# Side-chain swaps in a minibinder against the flagellar chaperone FliS

The binder covers a largely helical surface of FliS, a flagellar secretion chaperone, here from an unclassified member of the Cyanobacteriota. Leucines, a valine, isoleucines and a tryptophan give this surface a nonpolar character, while acidic and other polar residues lie alongside them. The 67-residue minibinder meets it mainly through its second helix, with contributions from the first and third. All structures and outcomes described here are computed, and none is an experimental measurement.

Target sequence: MNQYAPYVNTYKNQRVETASPETLIIMLYDGAIRFLNVAKSAQADGDIETFHNHVVKAQRIVFELMASLDMEIGGEVAGNLYRLYDYLHSQLIQADLKTNVLLLDEVQTHLRELRDSWQQAIEISKKGESASGQASDQNDSAQGSRSGNVYSA

Starting binder: MTRREEFEERYRRVVAKLRARLADPDSDRERNLLLRYLMVARLARNNPDPDSPFVVLFDQVERAVER

Structure prediction before any mutation:
């Protein structure tokens, strides 16, 4: 029950009753990027407390992304993705210690690359998804067979 | 054939295999894994620099889908 990302407030704004596990990952990426934007603005204003607080929030999201990896079946691919996230997490720690926005920019660049690639993967996984993903989709009741409630990723 | 053209052929082959398996995955756990493989393939394609660590990740995905 507490495996869900803690960012449920986005759920109410989307009107989506249940976000898929892959959509929750997009929300994590977007949240981390937003927190780092706030941190960079705070540093420019000399607001060190807001800078620190938002870098820490981004660190926590990167940790959630690491926890989302399936290390049992993901093999060496999951292991290397884990090391990439661990690198980003370490860079956020250094950015916080040094108040260094250049390290935040580096992390954001990687997060955007990861986020965009994940979104592209989702789109590729929807057959004919480019144009037909909206018109030809079945209703919620019809598509329960594939995206059932047993998602544990 | 250039190294870039060879990568694009490998990329297309890997993505085609992943899409075929994603059309009817054996479980939600497998579906999520295949999405991660697609993400890695996109990362490598979007970052074609040979020094990119994503090329190594792509090699691993390619081996995994060819098993």
């Amino acid at each position: 029950m507490n495996q869900y990302a803690p960012y449920v407030n986005t759920y109410k704004n989307q009107r989506v009753e249940t976000a898929s596990p892959e959509t929750l990952i997009i929300m994590l990426y977007d949240g981390a990027i937003r927190f780092l934007n706030v941190a960079k603005s705070a540093q420019a204003d000399g607001d060190i407390e807001t800078f620190h607080n938002h870098v820490v929030k981004a660190q926590r999201i990167v940790f959630e992304l690491m926890a989302s990896l399936d290390m049992e079946i993901g093999g060496e691919v999951a292991g290397n993705l884990y090391r990439l996230y661990d690198y980003l997490h370490s860079q956020l720690i250094q950015a916080d210690l040094k108040t260094n926005v250049l390290l935040l920019d580096e992390v954001q660049t990687h997060l955007r690359e990861l986020r965009d690639s994940w979104q592209q993967a989702i789109e590729i996984s929807k057959k004919g998804e480019s144009a037909s993903g909206q018109a030809s989709d079945q209703n919620d009741s019809a598509q329960g067979s594939r995206s059932g409630n047993v998602y544990s990723a | 054939m250039t190294r870039r053209e060879e990568f694009e052929e490998r990329y297309r082959r890997v993505v085609a295999k992943l899409r075929a398996r994603l059309a009817d995955p054996d479980s939600d756990r497998e579906r999520n894994l295949l999405l991660r493989y697609l993400m890695v393939a996109r990362l490598a394609r979007n970052n074609p620099d040979p020094d990119s660590p994503f090329v190594v990740l792509f090699d691993q995905v390619e081996r995994a889908v060819e098993r």

Each mutant is built from, and compared with, the best design so far, called the parent sequence. Swaps are always in the binder.

## R36Q/L43A

After R36Q/L43A, the predicted affinity for the target is higher. Both positions lie in the binder's second helix. R36 hydrogen-bonds to the target's S68 and lies against L69, L81 and W118, whereas Q36 retains only W118. L43 touches the target's E113, L114 and S117, and the smaller A43 makes a backbone hydrogen bond to S117.

Nearby, the binder's M39 reaches target L114, L33 reaches G74 and N47 reaches E113, although L35 loses E22. Shorter side chains may let the helix settle more closely, but neither swap can be credited alone. Both enter the parent sequence.

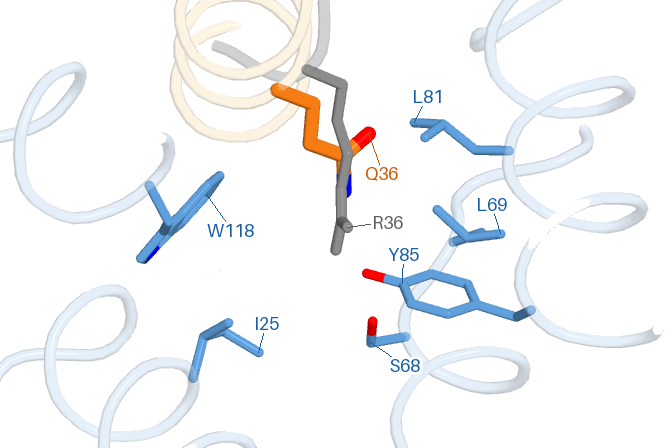
R36Q near target S68, L69, L81 and W118, with the old side chain in gray, the new one in orange and target residues in blue. Throughout, dashed lines are the polar contacts of just the one model drawn; only those that persist from model to model count as bonds in the text.

## R19K/Q60F

When R19K/Q60F is introduced into the parent sequence, predicted binding is greatly weakened. In the first helix, lysine keeps the arginine's contact with target I124. In the third, F60 still touches the target's E76 and N80 but cannot form the glutamine's hydrogen bonds to them. Leaving these polar groups against a nonpolar ring is a plausible cost, though the pair does not isolate it. The binder's F54 gains a contact with target H110, but the mutant is discarded.

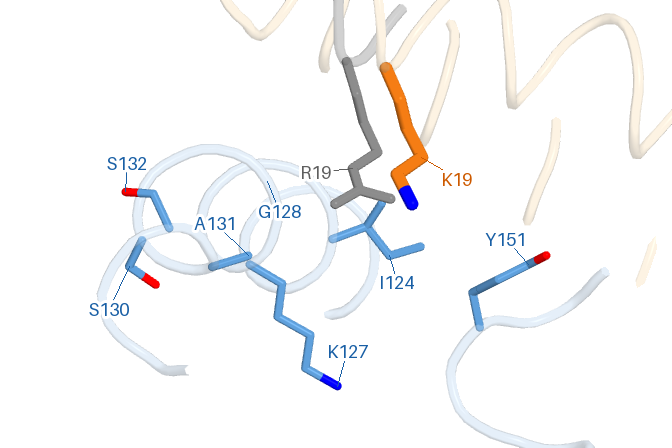
R19K beside target I124, K127 and G128.

## R29P/R31L

R29P/R31L is flagged for a possible large loss of affinity. In the parent sequence, these second-helix arginines pair with acidic target residues: R29 with D70 and E72, and R31 with E22. R29 also leans on target I73. The mutant cannot be placed on the target with confidence, so its contacts are unknown. Both positive charges disappear, and proline may also disturb the helix. Neither swap is kept.

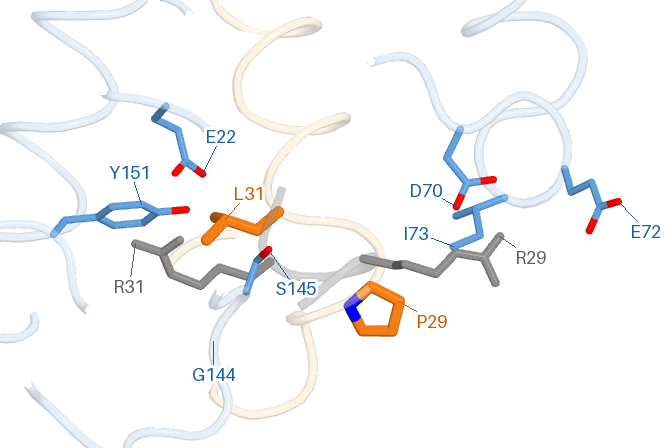
R29P and R31L with target E22, D70, E72 and I73.

## L38T/N46Q

Consider next L38T/N46Q, which is predicted to hurt binding severely. Within the second helix, L38 rests against the target's A121 and I124, while N46 hydrogen-bonds to E113 and Q120. Again, no reliable bound arrangement emerges. Threonine offers less nonpolar surface and suits a helix less well than leucine, and the longer glutamine could misplace its amide. Either might be responsible, and the parent sequence stands.

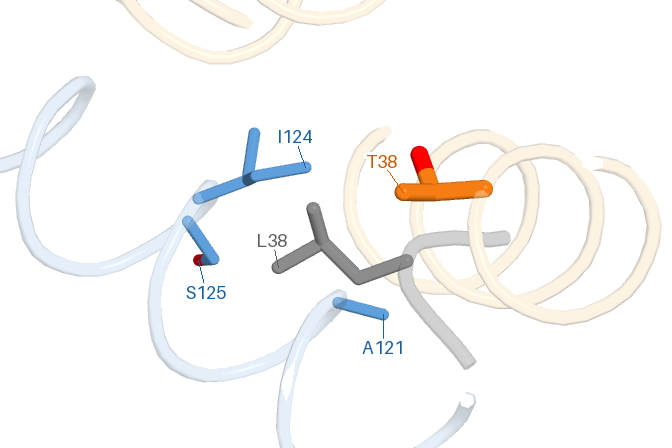
L38T facing target A121, I124 and S125.

## R19Q/L38H

The R19Q/L38H mutant's computed affinity decreases sharply. Q19 still touches target I124, and H38 still touches A121 and I124. Elsewhere, the binder's N46 loses its hydrogen bond to target Q120, while Y37 gains one to the G74 backbone and F54 reaches H110. These shifts do not readily explain so large a drop. A polar imidazole may be a poor match for the nonpolar patch, although R19Q could contribute. Both swaps are dropped.

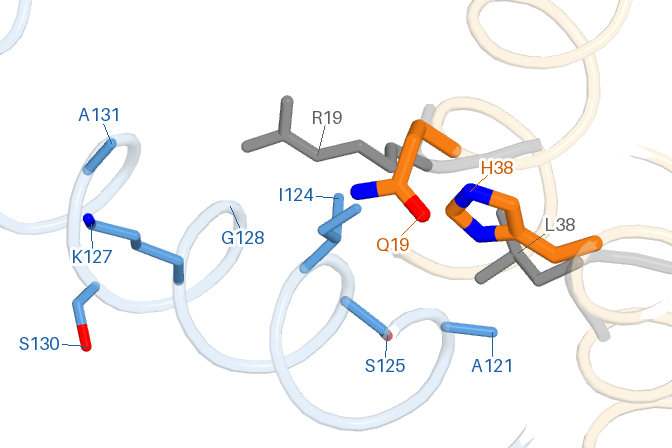
R19Q and L38H around target A121, I124, S125 and G128.

## F54Y

The main point about F54Y is that it strengthens the modelled interaction with the target. This third-helix phenylalanine sits against the target's L84, E113 and L114. Tyrosine preserves all of these contacts, and also touches and hydrogen-bonds to H110. The likely benefit is that the added hydroxyl finds a polar partner while the ring keeps covering the leucines. F54Y joins R36Q/L43A in the parent sequence.

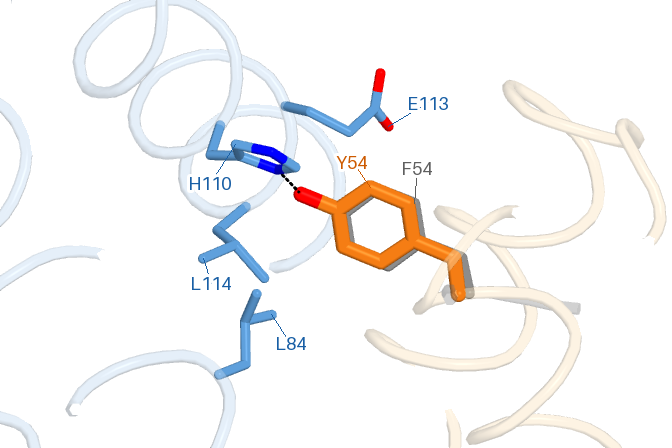
F54Y among target L84, H110, E113 and L114.

## V40F

After V40F, the expected affinity is lower. V40, in the second helix, touches target L81. Phenylalanine keeps that contact and extends to V77, but the binder's neighbouring M39 loses L81. The ring may crowd a space that valine already fills adequately, so reaching more of the target need not mean fitting it better. Valine is retained.

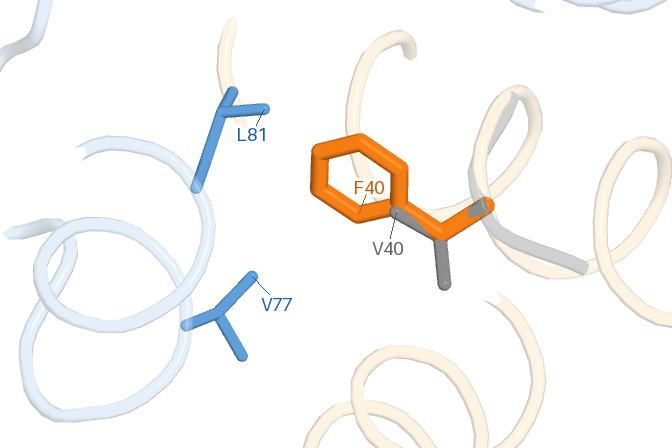
V40F next to target V77 and L81.

## A43P

With A43P introduced, predicted binding is essentially unchanged. Alanine touches target E113 and makes the backbone hydrogen bond to S117; proline touches both residues without that bond. The binder's N47 and Y54 lose contact with E113, while M39 gains target Y29. Such tolerance is surprising within a helix, and suggests that compactness matters more here than the hydrogen bond. Alanine stays.

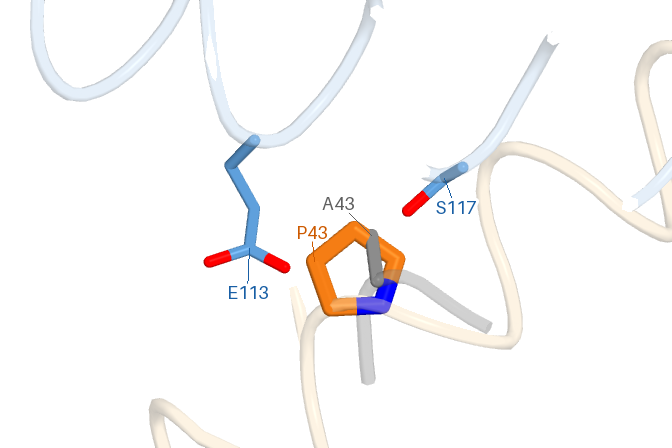
A43P opposite target E113 and S117.

## Q60H

Q60H is flagged as possibly neutral for affinity. Q60 touches the target's E76 and N80 and, in the current parent sequence, hydrogen-bonds to N80. Histidine hydrogen-bonds to both and also touches V77, but the salt bridge from binder R63 to E76 is lost, perhaps cancelling the gain. A ring is thus tolerated here, at least one capable of hydrogen bonding. The swap is not carried forward.

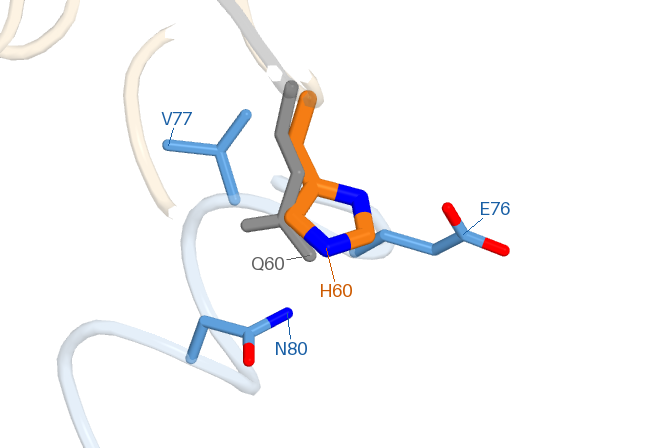
Q60H with target E76, V77 and N80.

## R19K

Now consider R19K alone, which makes no appreciable difference to predicted binding. Lysine maintains the contact with target I124 and adds a hydrogen bond to S132, without evident benefit. Either long, basic side chain appears adequate. This points to Q60F as the likelier cause of the loss with R19K/Q60F, although that mutant predates F54Y. Arginine remains.

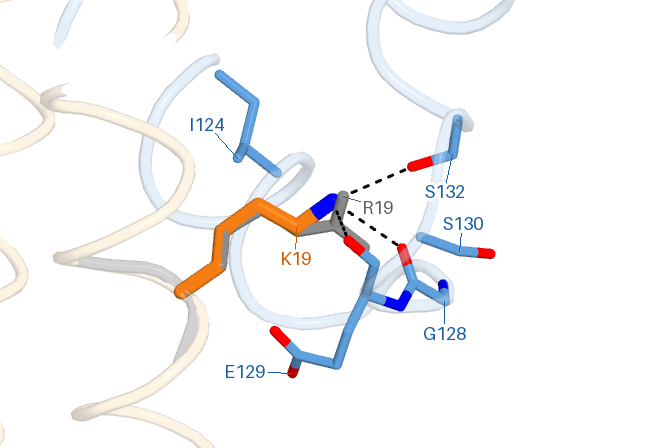
R19K near target I124, G128 and S132, with the old binder laid onto the new pose.

## L38E

The L38E mutant's predicted affinity decreases steeply. Glutamate retains the leucine's contact with target A121 but loses I124, and the binder's N47 no longer rests against E113. Placing a carboxylate on a nonpolar patch probably costs hydration with little in return. This single swap shows that position 38 is sensitive in its own right, consistent with the double mutants carrying threonine or histidine there. Leucine is kept.

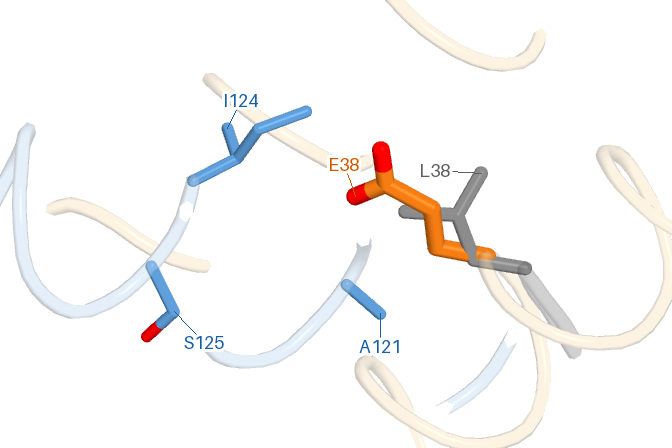
L38E against target A121, I124 and S125.

## L57W

What matters about L57W is that it leaves the computed strength of the interaction about the same. From the third helix, L57 meets the target's N80 and L81, and tryptophan adds L84. Meanwhile, binder P53 loses L84, V40 loses L81, and N46 loses its hydrogen bond to E113. The indole seems to take over surface from its neighbours for no net gain, and it is not adopted.

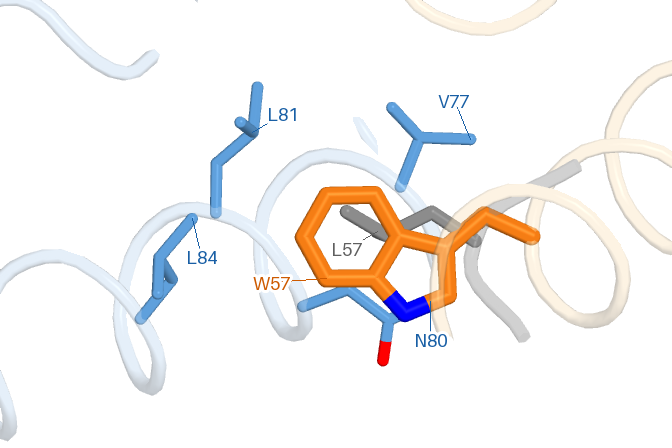
L57W among target V77, N80, L81 and L84.

## Y37F

After Y37F, the modelled affinity is about the same. Both aromatic side chains lie against target V77 from the second helix, and the only contact lost is between binder P53 and target L84. The hydroxyl, which has no hydrogen-bonding partner on the target in the parent sequence, appears dispensable. Tyrosine stays in place.

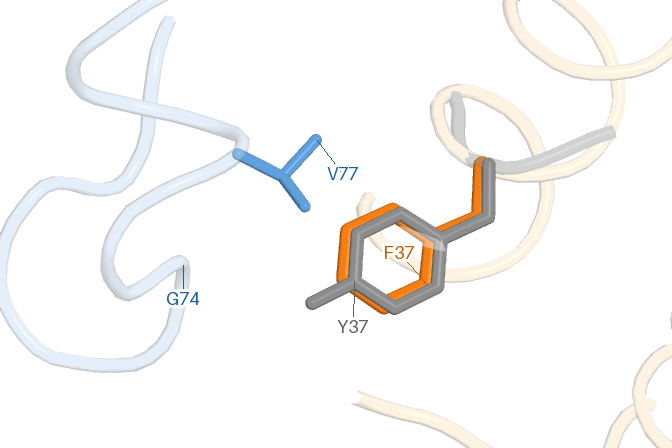
Y37F beside target G74 and V77.

## Y37T

When Y37T is introduced, predicted binding is much weakened. Threonine still touches target V77, but the surrounding contacts rearrange. Binder L33 shifts from I73 to V77, Q36 gains L81, L57 loses L81 and P53 loses L84. Given that phenylalanine is tolerated, the ring's bulk probably supports this part of the interface in a way that a small, β-branched residue cannot. The mutant is set aside.

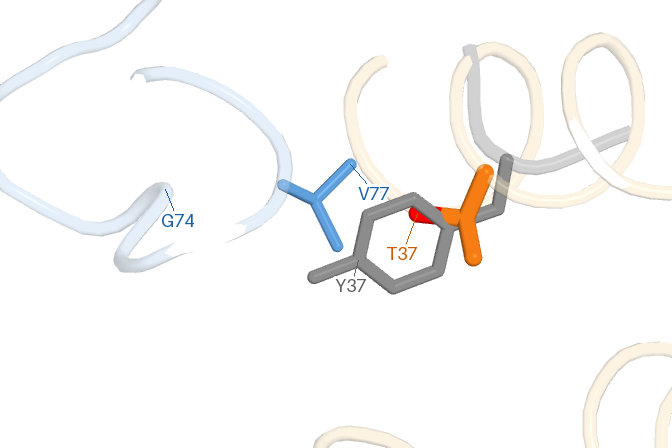
Y37T beside target G74 and V77.

## A43R

A43R is flagged for a possible large drop in affinity. Arginine touches the target's E113 and S117 and forms a salt bridge with E113, but alanine's backbone hydrogen bond to S117 disappears. The binder's N46 and N47 also lose their hydrogen bonds to E113, and M39 loses L81. Since proline forgoes the backbone bond with little effect, bulk is the likelier problem, outweighing the favourable charge. Alanine is retained.

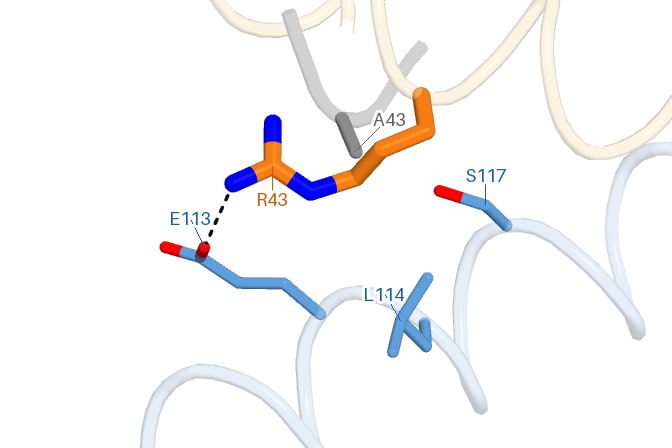
A43R facing target E113, L114 and S117.

## L35V

Turning to L35V, the swap is predicted to hurt binding considerably. L35, in the second helix, spans the target's E22 and W118. Valine keeps W118 but exchanges E22 for A121, and binder L38 gains S125. These modest changes do not fully explain the loss. Valine's shorter reach and lower helix propensity may both contribute. The parent sequence is unchanged.

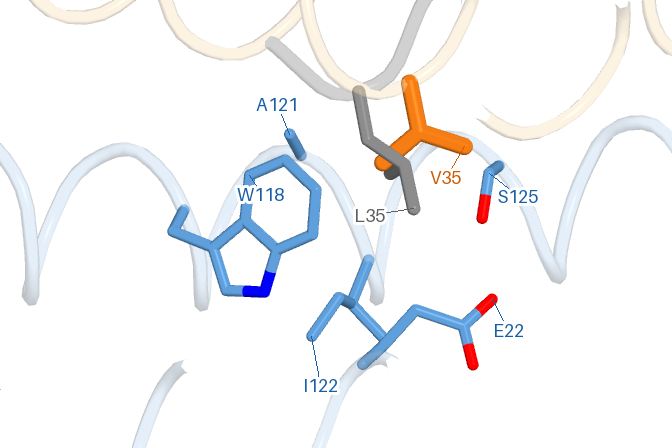
L35V near target E22, W118 and A121.

## The resulting design and the target's preferences

The best design overall carries R36Q/L43A/F54Y. It is predicted to bind far better than the starting binder, and its interface is modelled with confidence.

Final binder: MTRREEFEERYRRVVAKLRARLADPDSDRERNLLLQYLMVARAARNNPDPDSPYVVLFDQVERAVER

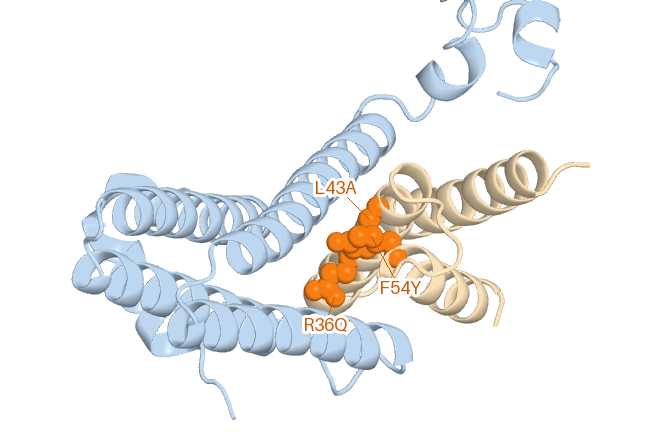
The whole final complex, with the target in pale blue, the binder in pale orange and the side chains that differ from the start as orange spheres.

The predictions favor a well-fitted nonpolar face on the binder's second helix. This means leucine at 35 against target W118, leucine at 38 against A121 and I124, an aromatic ring at 37 over V77, and valine rather than phenylalanine at 40 against L81. M39 bridges the target's L81, L114, S117 and W118, though it is never varied. Position 43, opposite E113 and S117, does best with a compact residue, and glutamine at 36 is supported only in combination with alanine there.

Around this face, the predictions favor polar groups with partners on the target: tyrosine at 54 for H110, and glutamine or histidine at 60 for E76 and N80. Arginines at 29 and 31, paired with the target's D70, E72 and E22, seem worth keeping, although they are only tested together. Position 19 accepts lysine and position 57 accepts tryptophan, neither with a predicted gain. The swaps to avoid are those that put charge or polarity at 38, shrink 35 or 37, add bulk at 40 or 43, or, probably, remove hydrogen bonding at 60.